Redesigning a minibinder against a HAD-superfamily hydrolase

The target is a HAD-superfamily hydrolase, subfamily IB (PSPase-like), from Desulfatibacillum.

Target sequence: MQPEYDNIVFCDFDGTITVQETFSTMLMEMVPDKARQVLEQIYAGKATLAQGVRMLVESLPSSAYGDIIEFCEGKEIRPGFVEFLDFLDKRGVPFILVSGGLHVMAQAILGPLTKRLTGIYSLSLDLDGPNMKVLADFEEGDELMAKAKVMSMYNYKHSIAIGDGVTDLNMGLAAQTVFARASLAKYMDKHNLEYIPYQDFFEIKDHLAQMWSK

Starting binder sequence: MKKRVSKDKLMEKLAKKIKEKKPNISEDERYERLLEIGGNLAWLKMVLKIYFPDFDEEEVEIVDD

Co-folded model of the target and the binder:
């Protein structure tokens, strides 16, 4: 029986913890011709977004693993992230990273900070064949990473979701508190869904500090 | 000197163009996919080239409103 957390954080990686959308940028740089072909299929309704992502990653030779790590060099972490982890640690609030991107990229960018996370849920790679194969343990429906499914694995009273993309929508809909930026915020505005805007983790920390000061 | 063009306006034109092609996806899903692209400039330029063959990324600077 899992313990029940009073509060728990579920947080996206690419474009949320990283300043840039690192996963999509990596794919565009490494397989631009394939990306064009896949995008044509997605927008023609011939492939889902999840199918497209899998096709792109699996078009990479397994030998390109080191190139992915090299791409991750120097990628900026959003200001306040470490301070946010410190803030959560002092209050016993777990931080769960949930990403539709690659585990290798989160590891390369976060380095030793990965040890400070309560859980990491992202796409893994099988490198045994000539091409990379996506291992998607939490795939469901049209989602390679069903973030709401990951959330359902935990027992909590109050969940906080932090994201930036429409792939974070189901996580946001399942959470009690949502911090959103970029396209997630735009989508939520259009549909009159409540969220808290943020630019960095200092703002998230300050908001939660006020919320929890009672 | 590159011409400065609003990202929001380009997304709007793109949404109309995709709708004209009558893809086998819902209108709400099309909007979601466009929002995802808008978060990555390189992907937005790629989709613009697909739907607007005359789009020349060397002539345009896409800016936020």
């Amino acid at each position: 029986m899992q313990p029940e957390y009073d509060n728990i954080v579920f947080c996206d990686f690419d474009g949320t913890i990283t300043v840039q959308e690192t996963f999509s940028t990596m794919l565009m740089e490494m397989v631009p011709d394939k990306a064009r072909q896949v995008l044509e299929q997605i927008y023609a309704g011939k492939a889902t977004l999840a199918q497209g992502v899998r096709m792109l990653v699996e078009s990479l030779p397994s030998s390109a693993y080191g190139d992915i790590i090299e791409f991750c060099e120097g990628k900026e972490i959003r200001p306040g992230f470490v301070e946010f982890l410190d803030f959560l640690d002092k209050r016993g609030v777990p931080f769960i990273l949930v990403s539709g991107g690659l585990h290798v990229m989160a590891q390369a960018i976060l380095g030793p900070l990965t040890k400070r996370l309560t859980g990491i849920y992202s796409l893994s790679l099988d490198l045994d064949g000539p091409n990379m194969k996506v291992l998607a343990d939490f795939e469901e429906g049209d989602e390679l990473m069903a973030k709401a499914k990951v959330m359902s694995m935990y027992n909590y009273k109050h969940s906080i979701a932090i994201g930036d993309g429409v792939t974070d929508l189901n996580m946001g809909l399942a959470a009690q508190t949502v911090f959103a930026r970029a396209s997630l915020a735009k989508y939520m505005d259009k549909h009159n869904l409540e969220y808290i805007p943020y630019q960095d983790f200092f703002e998230i920390k300050d908001h939660l500090a006020q919320m929890w000061s009672k | 000197m590159k011409k400065r063009v609003s990202k929001d306006k380009l997304m709007e034109k793109l949404a109309k163009k995709i709708k004209e092609k009558k893809p086998n996806i819902s209108e709400d899903e099309r909007y979601e996919r466009l929002l995802e692209i808008g978060g990555n400039l390189a992907w937005l330029k790629m989709v613009l080239k697909i739907y607007f063959p005359d789009f020349d990324e060397e002539e345009v600077e896409i800016v936020d409103d």

The structures and outcomes below are all computed, and no binding has been measured.

The first step makes two edits to the starting design, which serves as the reference: Y to M at position 31 and L to V at position 35, both in the binder's second helix. Y31 packs against the target's Y187 and K190, and L35 against its V166, K186 and Y187. Once the double variant is adopted, the binder is predicted to bind the target much more loosely, so the reference stays as it was. The model places neither new side chain reliably, so no new contacts can be read. Methionine lacks tyrosine's ring and valine is smaller than leucine, which may weaken this patch, but the pair cannot be separated.

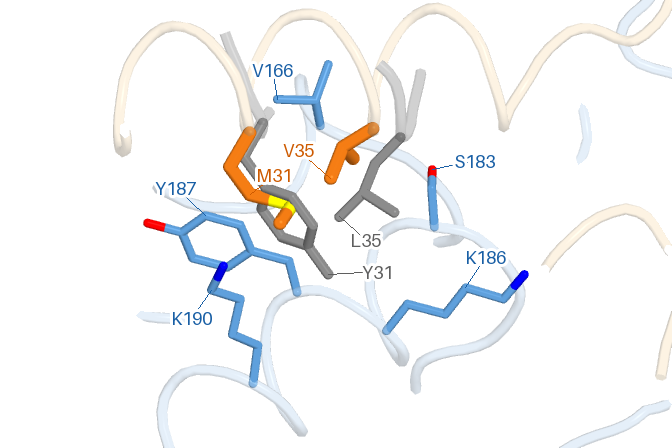
Y to M at position 31 and L to V at position 35, with the old side chains in gray, the new ones in orange, and the target's V166, S183, K186, Y187 and K190 in blue. Throughout, dashed lines are the polar contacts of just the one model drawn; the discussion ignores those that don't recur across predictions.

The next step is G to R at position 39, near the end of the same helix. Glycine has no side chain to offer and only grazes the target's E21. In terms of binding the target, this edit presumably makes the binder superior to the reference, and R39 is carried forward. The arginine forms salt bridges with the target's E21 and D164, hydrogen-bonds to the backbone of D14, and packs on E21, G165 and S183. A positive charge probably suits this acidic pocket.

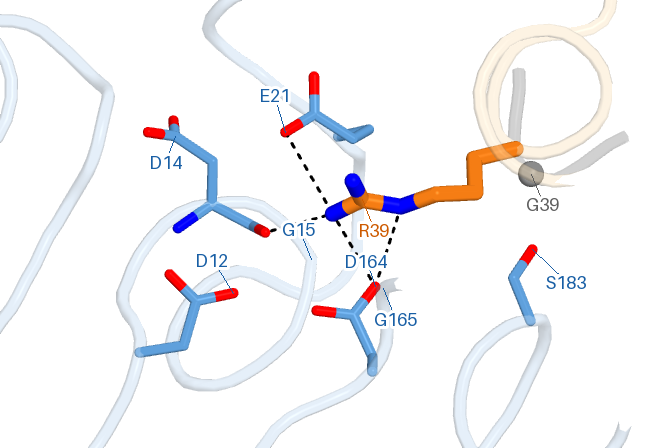
G to R at position 39, beside the target's D12, D14, G15, E21, D164, G165 and S183.

Now two edits fall in the loop before helix 2: K to H at position 22 and I to V at position 25. K22 has no steady contact with the target, while I25 packs on G45. K22H with I25V on the target: probable improvement, and both edits join the reference. H22 now packs on the target's Y43 and A44, while V25 only lightly meets Y43, A44 and G45. Histidine's aromatic ring plausibly suits Y43, though this step alone cannot say which edit matters.

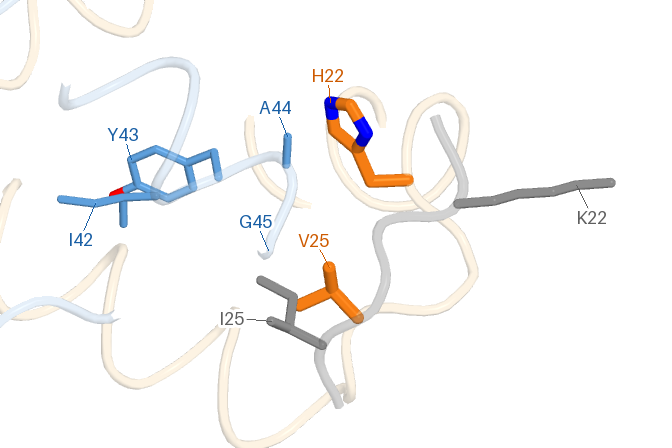
K to H at position 22 and I to V at position 25, with the target's I42, Y43, A44 and G45.

Back in helix 2, the step is I to V at position 37. The isoleucine packs on the target's L39 and Y43. What this edit does, basically, is leave predicted binding about as it was, and the reference keeps its isoleucine. V37 still packs on Y43 but loses L39, and the neighboring E36 loses a hydrogen bond to the backbone of T167. Both side chains are greasy and similar in size, which may be why the change costs little.

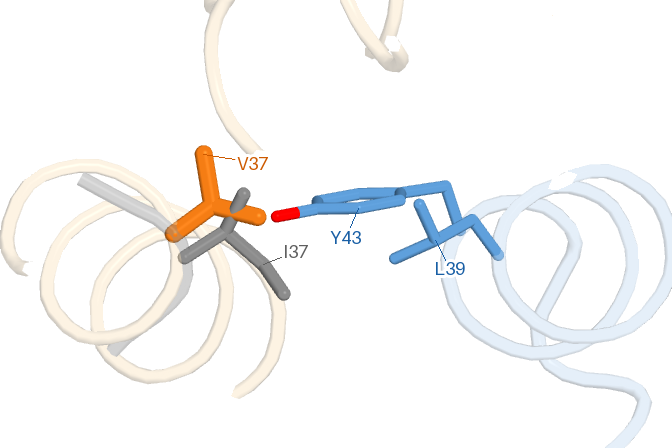
I to V at position 37, facing the target's L39 and Y43.

Helix 3 receives two edits together: M to S at position 46 and I to P at position 50. M46 packs on the target's M28, R36 and L39, and I50 on R36 and E40. Once both are adopted, the binder is predicted to bind the target far more loosely, and neither is kept. The new side chains have no dependable placement. Serine is small and polar, and proline tends to disrupt helices; either could be responsible.

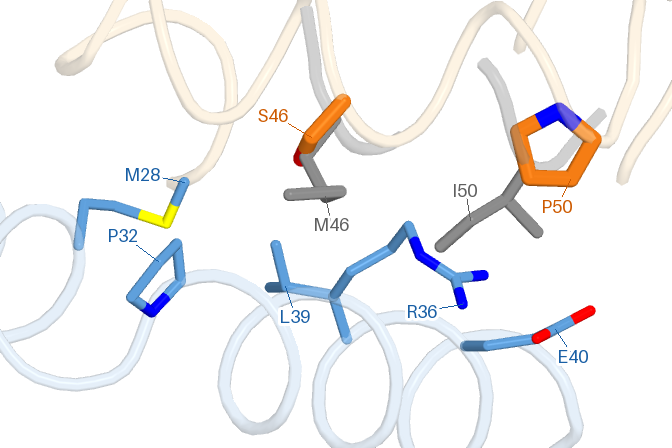
M to S at position 46 and I to P at position 50, near the target's M28, P32, R36, L39 and E40.

The step here is W to Y at position 43, also in helix 3. W43 hydrogen-bonds to the backbone of the target's S24 and packs on S24, M28, A35, L39 and L56. In terms of binding the target, the edit presumably makes the binder inferior to the reference, which keeps its tryptophan. Y43 of the binder retains the hydrogen bond and the packing on S24, M28 and L39, but no longer reaches A35 or L56. The smaller ring system probably fills this greasy site less well.

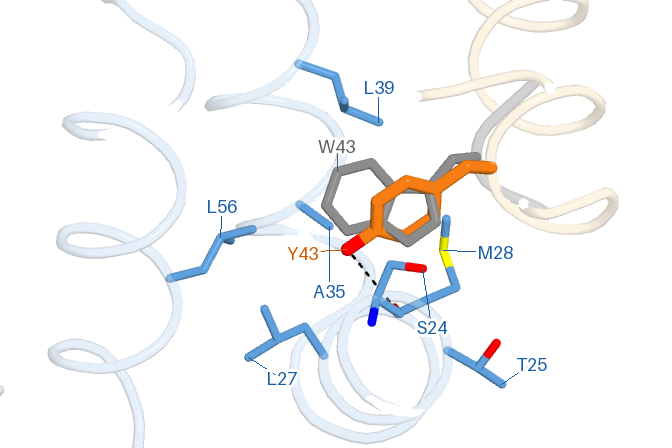
W to Y at position 43 of the binder, among the target's S24, T25, L27, M28, A35, L39 and L56.

Position 22 returns, now as H to T. The histidine packs on the target's Y43 and A44. H22T on the target: probable impairment, and a large one, so histidine stays. The threonine makes only slight contact with Y43. Nearby, the binder's R33 loses its packing on I42 and L49, and L34 loses Y43. Threonine is smaller and has no ring, a likely reason for the weaker contact.

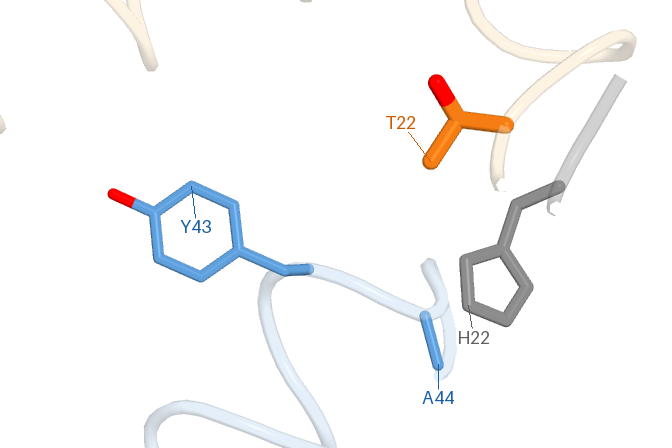
H to T at position 22, with the target's Y43 and A44.

In helix 2, E becomes N at position 36. The glutamate packs on the target's L49, G165 and V166 and hydrogen-bonds to the backbone of V166 and T167. What the edit does, basically, is leave predicted binding roughly unchanged, and the reference keeps E36. N36 packs only on V166, and the binder's W43 loses its hydrogen bond to S24. The contacts would suggest a loss, so they do not explain this result.

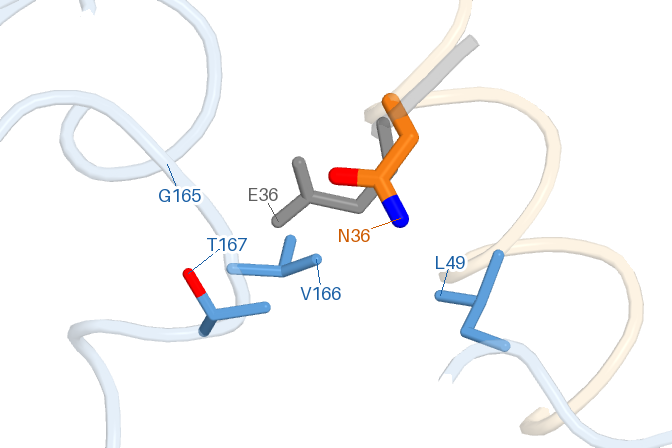
E to N at position 36, beside the target's L49, G165, V166 and T167.

This step is I to T at position 50. I50 packs on the target's R36 and E40. Once the edit is adopted, the binder is predicted to bind the target more loosely, and isoleucine is retained. T50 has only light contact with R36, E40 and Y43, while the binder's R33 loses its backbone hydrogen bond to Y43 and its packing on L49. Threonine is smaller and more polar, so it probably gives up useful greasy contact.

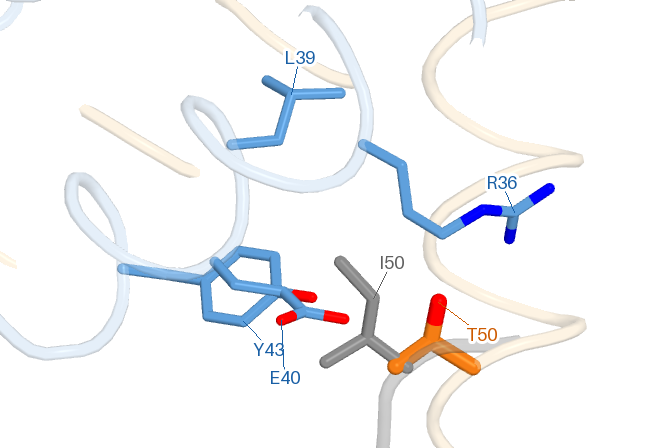
I to T at position 50, with the target's R36, L39, E40 and Y43.

Two helix 3 edits come together: W to F at position 43 and I to Q at position 50. The tryptophan has the S24, M28, A35, L39 and L56 contacts described earlier, and the isoleucine packs on R36 and E40. In terms of binding the target, the pair presumably makes the binder inferior to the reference, which is unchanged. F43 packs on S24, M28 and L39 but loses the hydrogen bond to S24, as its side chain has no polar group to form one. Q50 gains a hydrogen bond to the target's Y43. The two effects cannot be divided here.

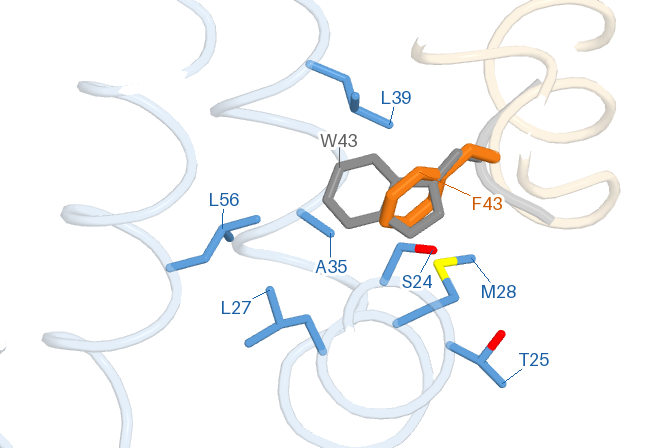
W to F at position 43 of the binder, among the target's S24, T25, L27, M28, A35, L39 and L56.

In the loop between helices 2 and 3, N becomes S at position 40. N40 hydrogen-bonds to the target's S24 and T25 and packs on S24. N40S on the target: probable improvement, and serine enters the reference. S40 keeps only the hydrogen bond to T25, but the binder's A42 now packs on T25 and M28, and its W43 hydrogen-bonds to the target's Y43. The smaller serine may allow this closer fit, though other contacts are lost and the explanation is incomplete.

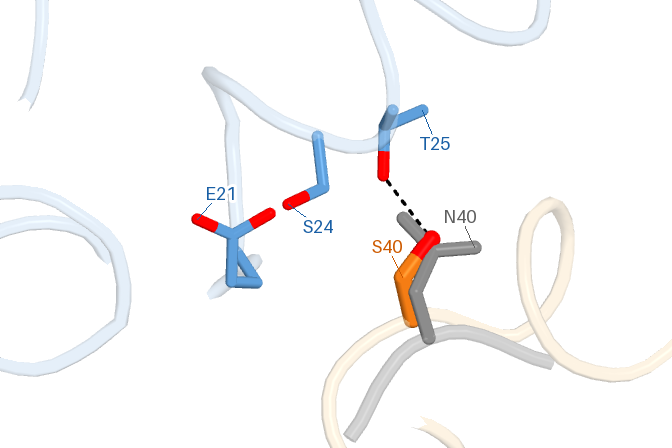
N to S at position 40, with the target's E21, S24 and T25.

Near the binder's end, D becomes E at position 64. The aspartate has no steady contact with the target. What the edit does, basically, is leave predicted binding as it was, and aspartate stays. The glutamate makes no steady contact either, and the charge is the same.

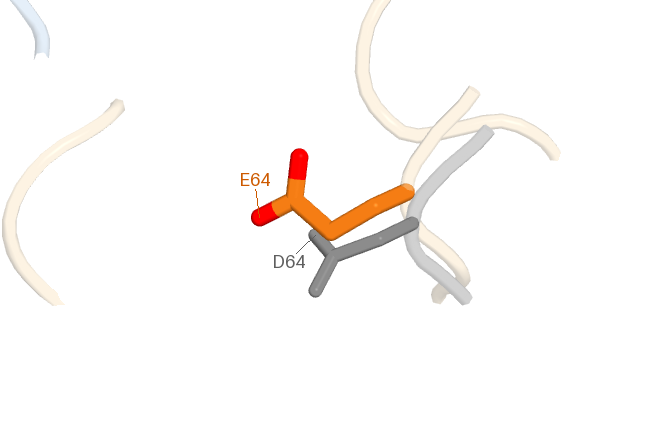
D to E at position 64, with no target residue close enough to be drawn.

I to V at position 37 is tried again, now alongside S40. In this reference, I37 packs on the target's Y43. Once the edit is adopted, the binder is predicted to bind the target about as before, and isoleucine remains. V37 also packs on Y43. As before, one greasy side chain seems to stand in for the other.

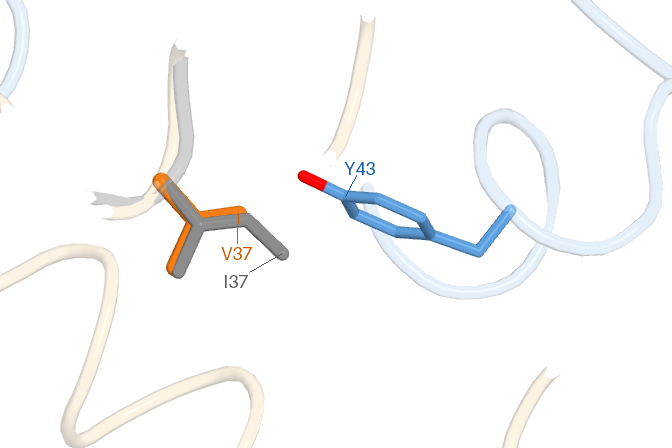
I to V at position 37, facing the target's Y43.

The next pair is Y to D at position 31 and M to F at position 46. Y31 packs on the target's Y187 and K190, and M46 on M28, P32, A35, R36 and L39. In terms of binding the target, the pair presumably makes the binder far inferior to the reference, so neither edit is kept. D31 forms a salt bridge with K190 but no longer packs on Y187; F46 packs on the same residues as methionine did. The lost tyrosine ring is a plausible cause, but the phenylalanine cannot be cleared.

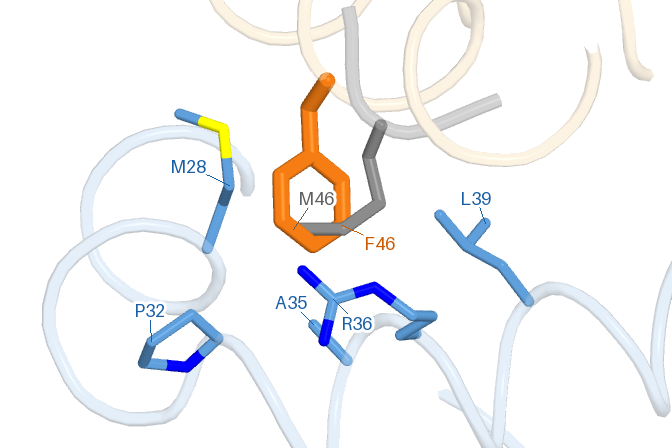
M to F at position 46, with the target's M28, P32, A35, R36 and L39.

Here I becomes V at position 18, in helix 1, and V becomes S at position 47, in helix 3. Both old side chains pack on the target's Y43. I18V with V47S on the target: probable improvement, and both edits are adopted. V18 still packs on Y43, and S47 does too while adding a hydrogen bond to it. Serine's hydroxyl can pair with tyrosine's, which may help, but the edits are not separated.

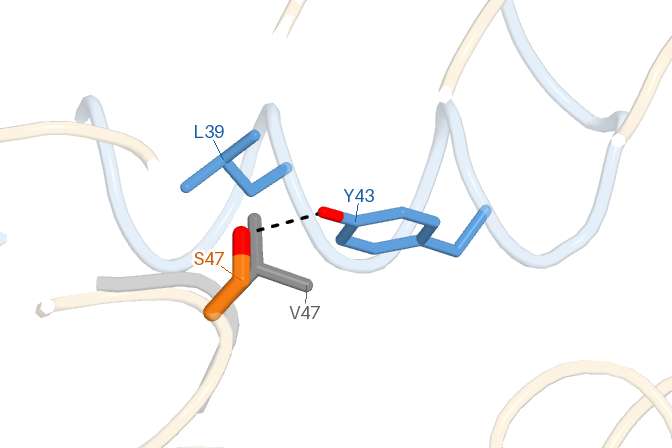
V to S at position 47, with the target's L39 and Y43.

That variant is the overall best, predicted to bind far better than the starting design. It carries I18V, K22H, I25V, G39R, N40S and V47S.

Final binder sequence: MKKRVSKDKLMEKLAKKVKEKHPNVSEDERYERLLEIGRSLAWLKMSLKIYFPDFDEEEVEIVDD

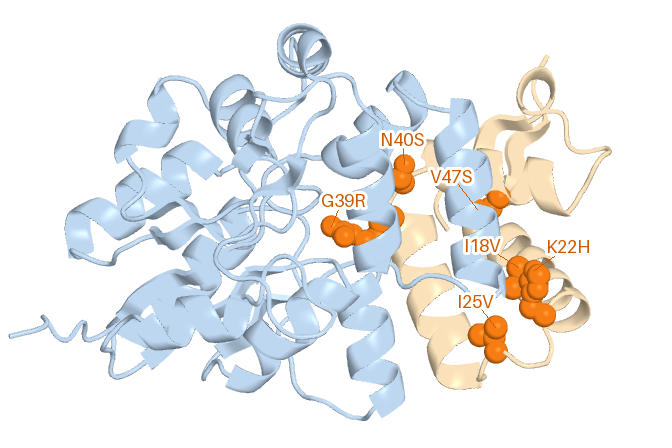
The whole final complex, with the target in pale blue, the binder in pale orange, and the side chains that differ from the start shown as orange spheres.

Taken together, the predictions favor a binder that meets three parts of this target. The acidic pocket of D12, D14, E21 and D164 calls for a positive side chain, supplied by R39. The greasy patch around M28, L39 and L56 favors tryptophan at position 43: tyrosine alone did worse, as did phenylalanine paired with another edit. Next to it, position 50 favors isoleucine; avoid threonine, and be wary of glutamine and proline, which were tried only in pairs. Around Y43, histidine is favored over threonine at position 22, and isoleucine or valine serves at position 37. Serine at position 47 looks suitable, though it arrived together with V18.

Serine is also favored over asparagine at position 40, while positions 36 and 64 tolerated the one change tried at each. Keeping Y31, L35 and M46 is the cautious choice, since every variant there did much worse, but always in pairs, so their separate importance remains open.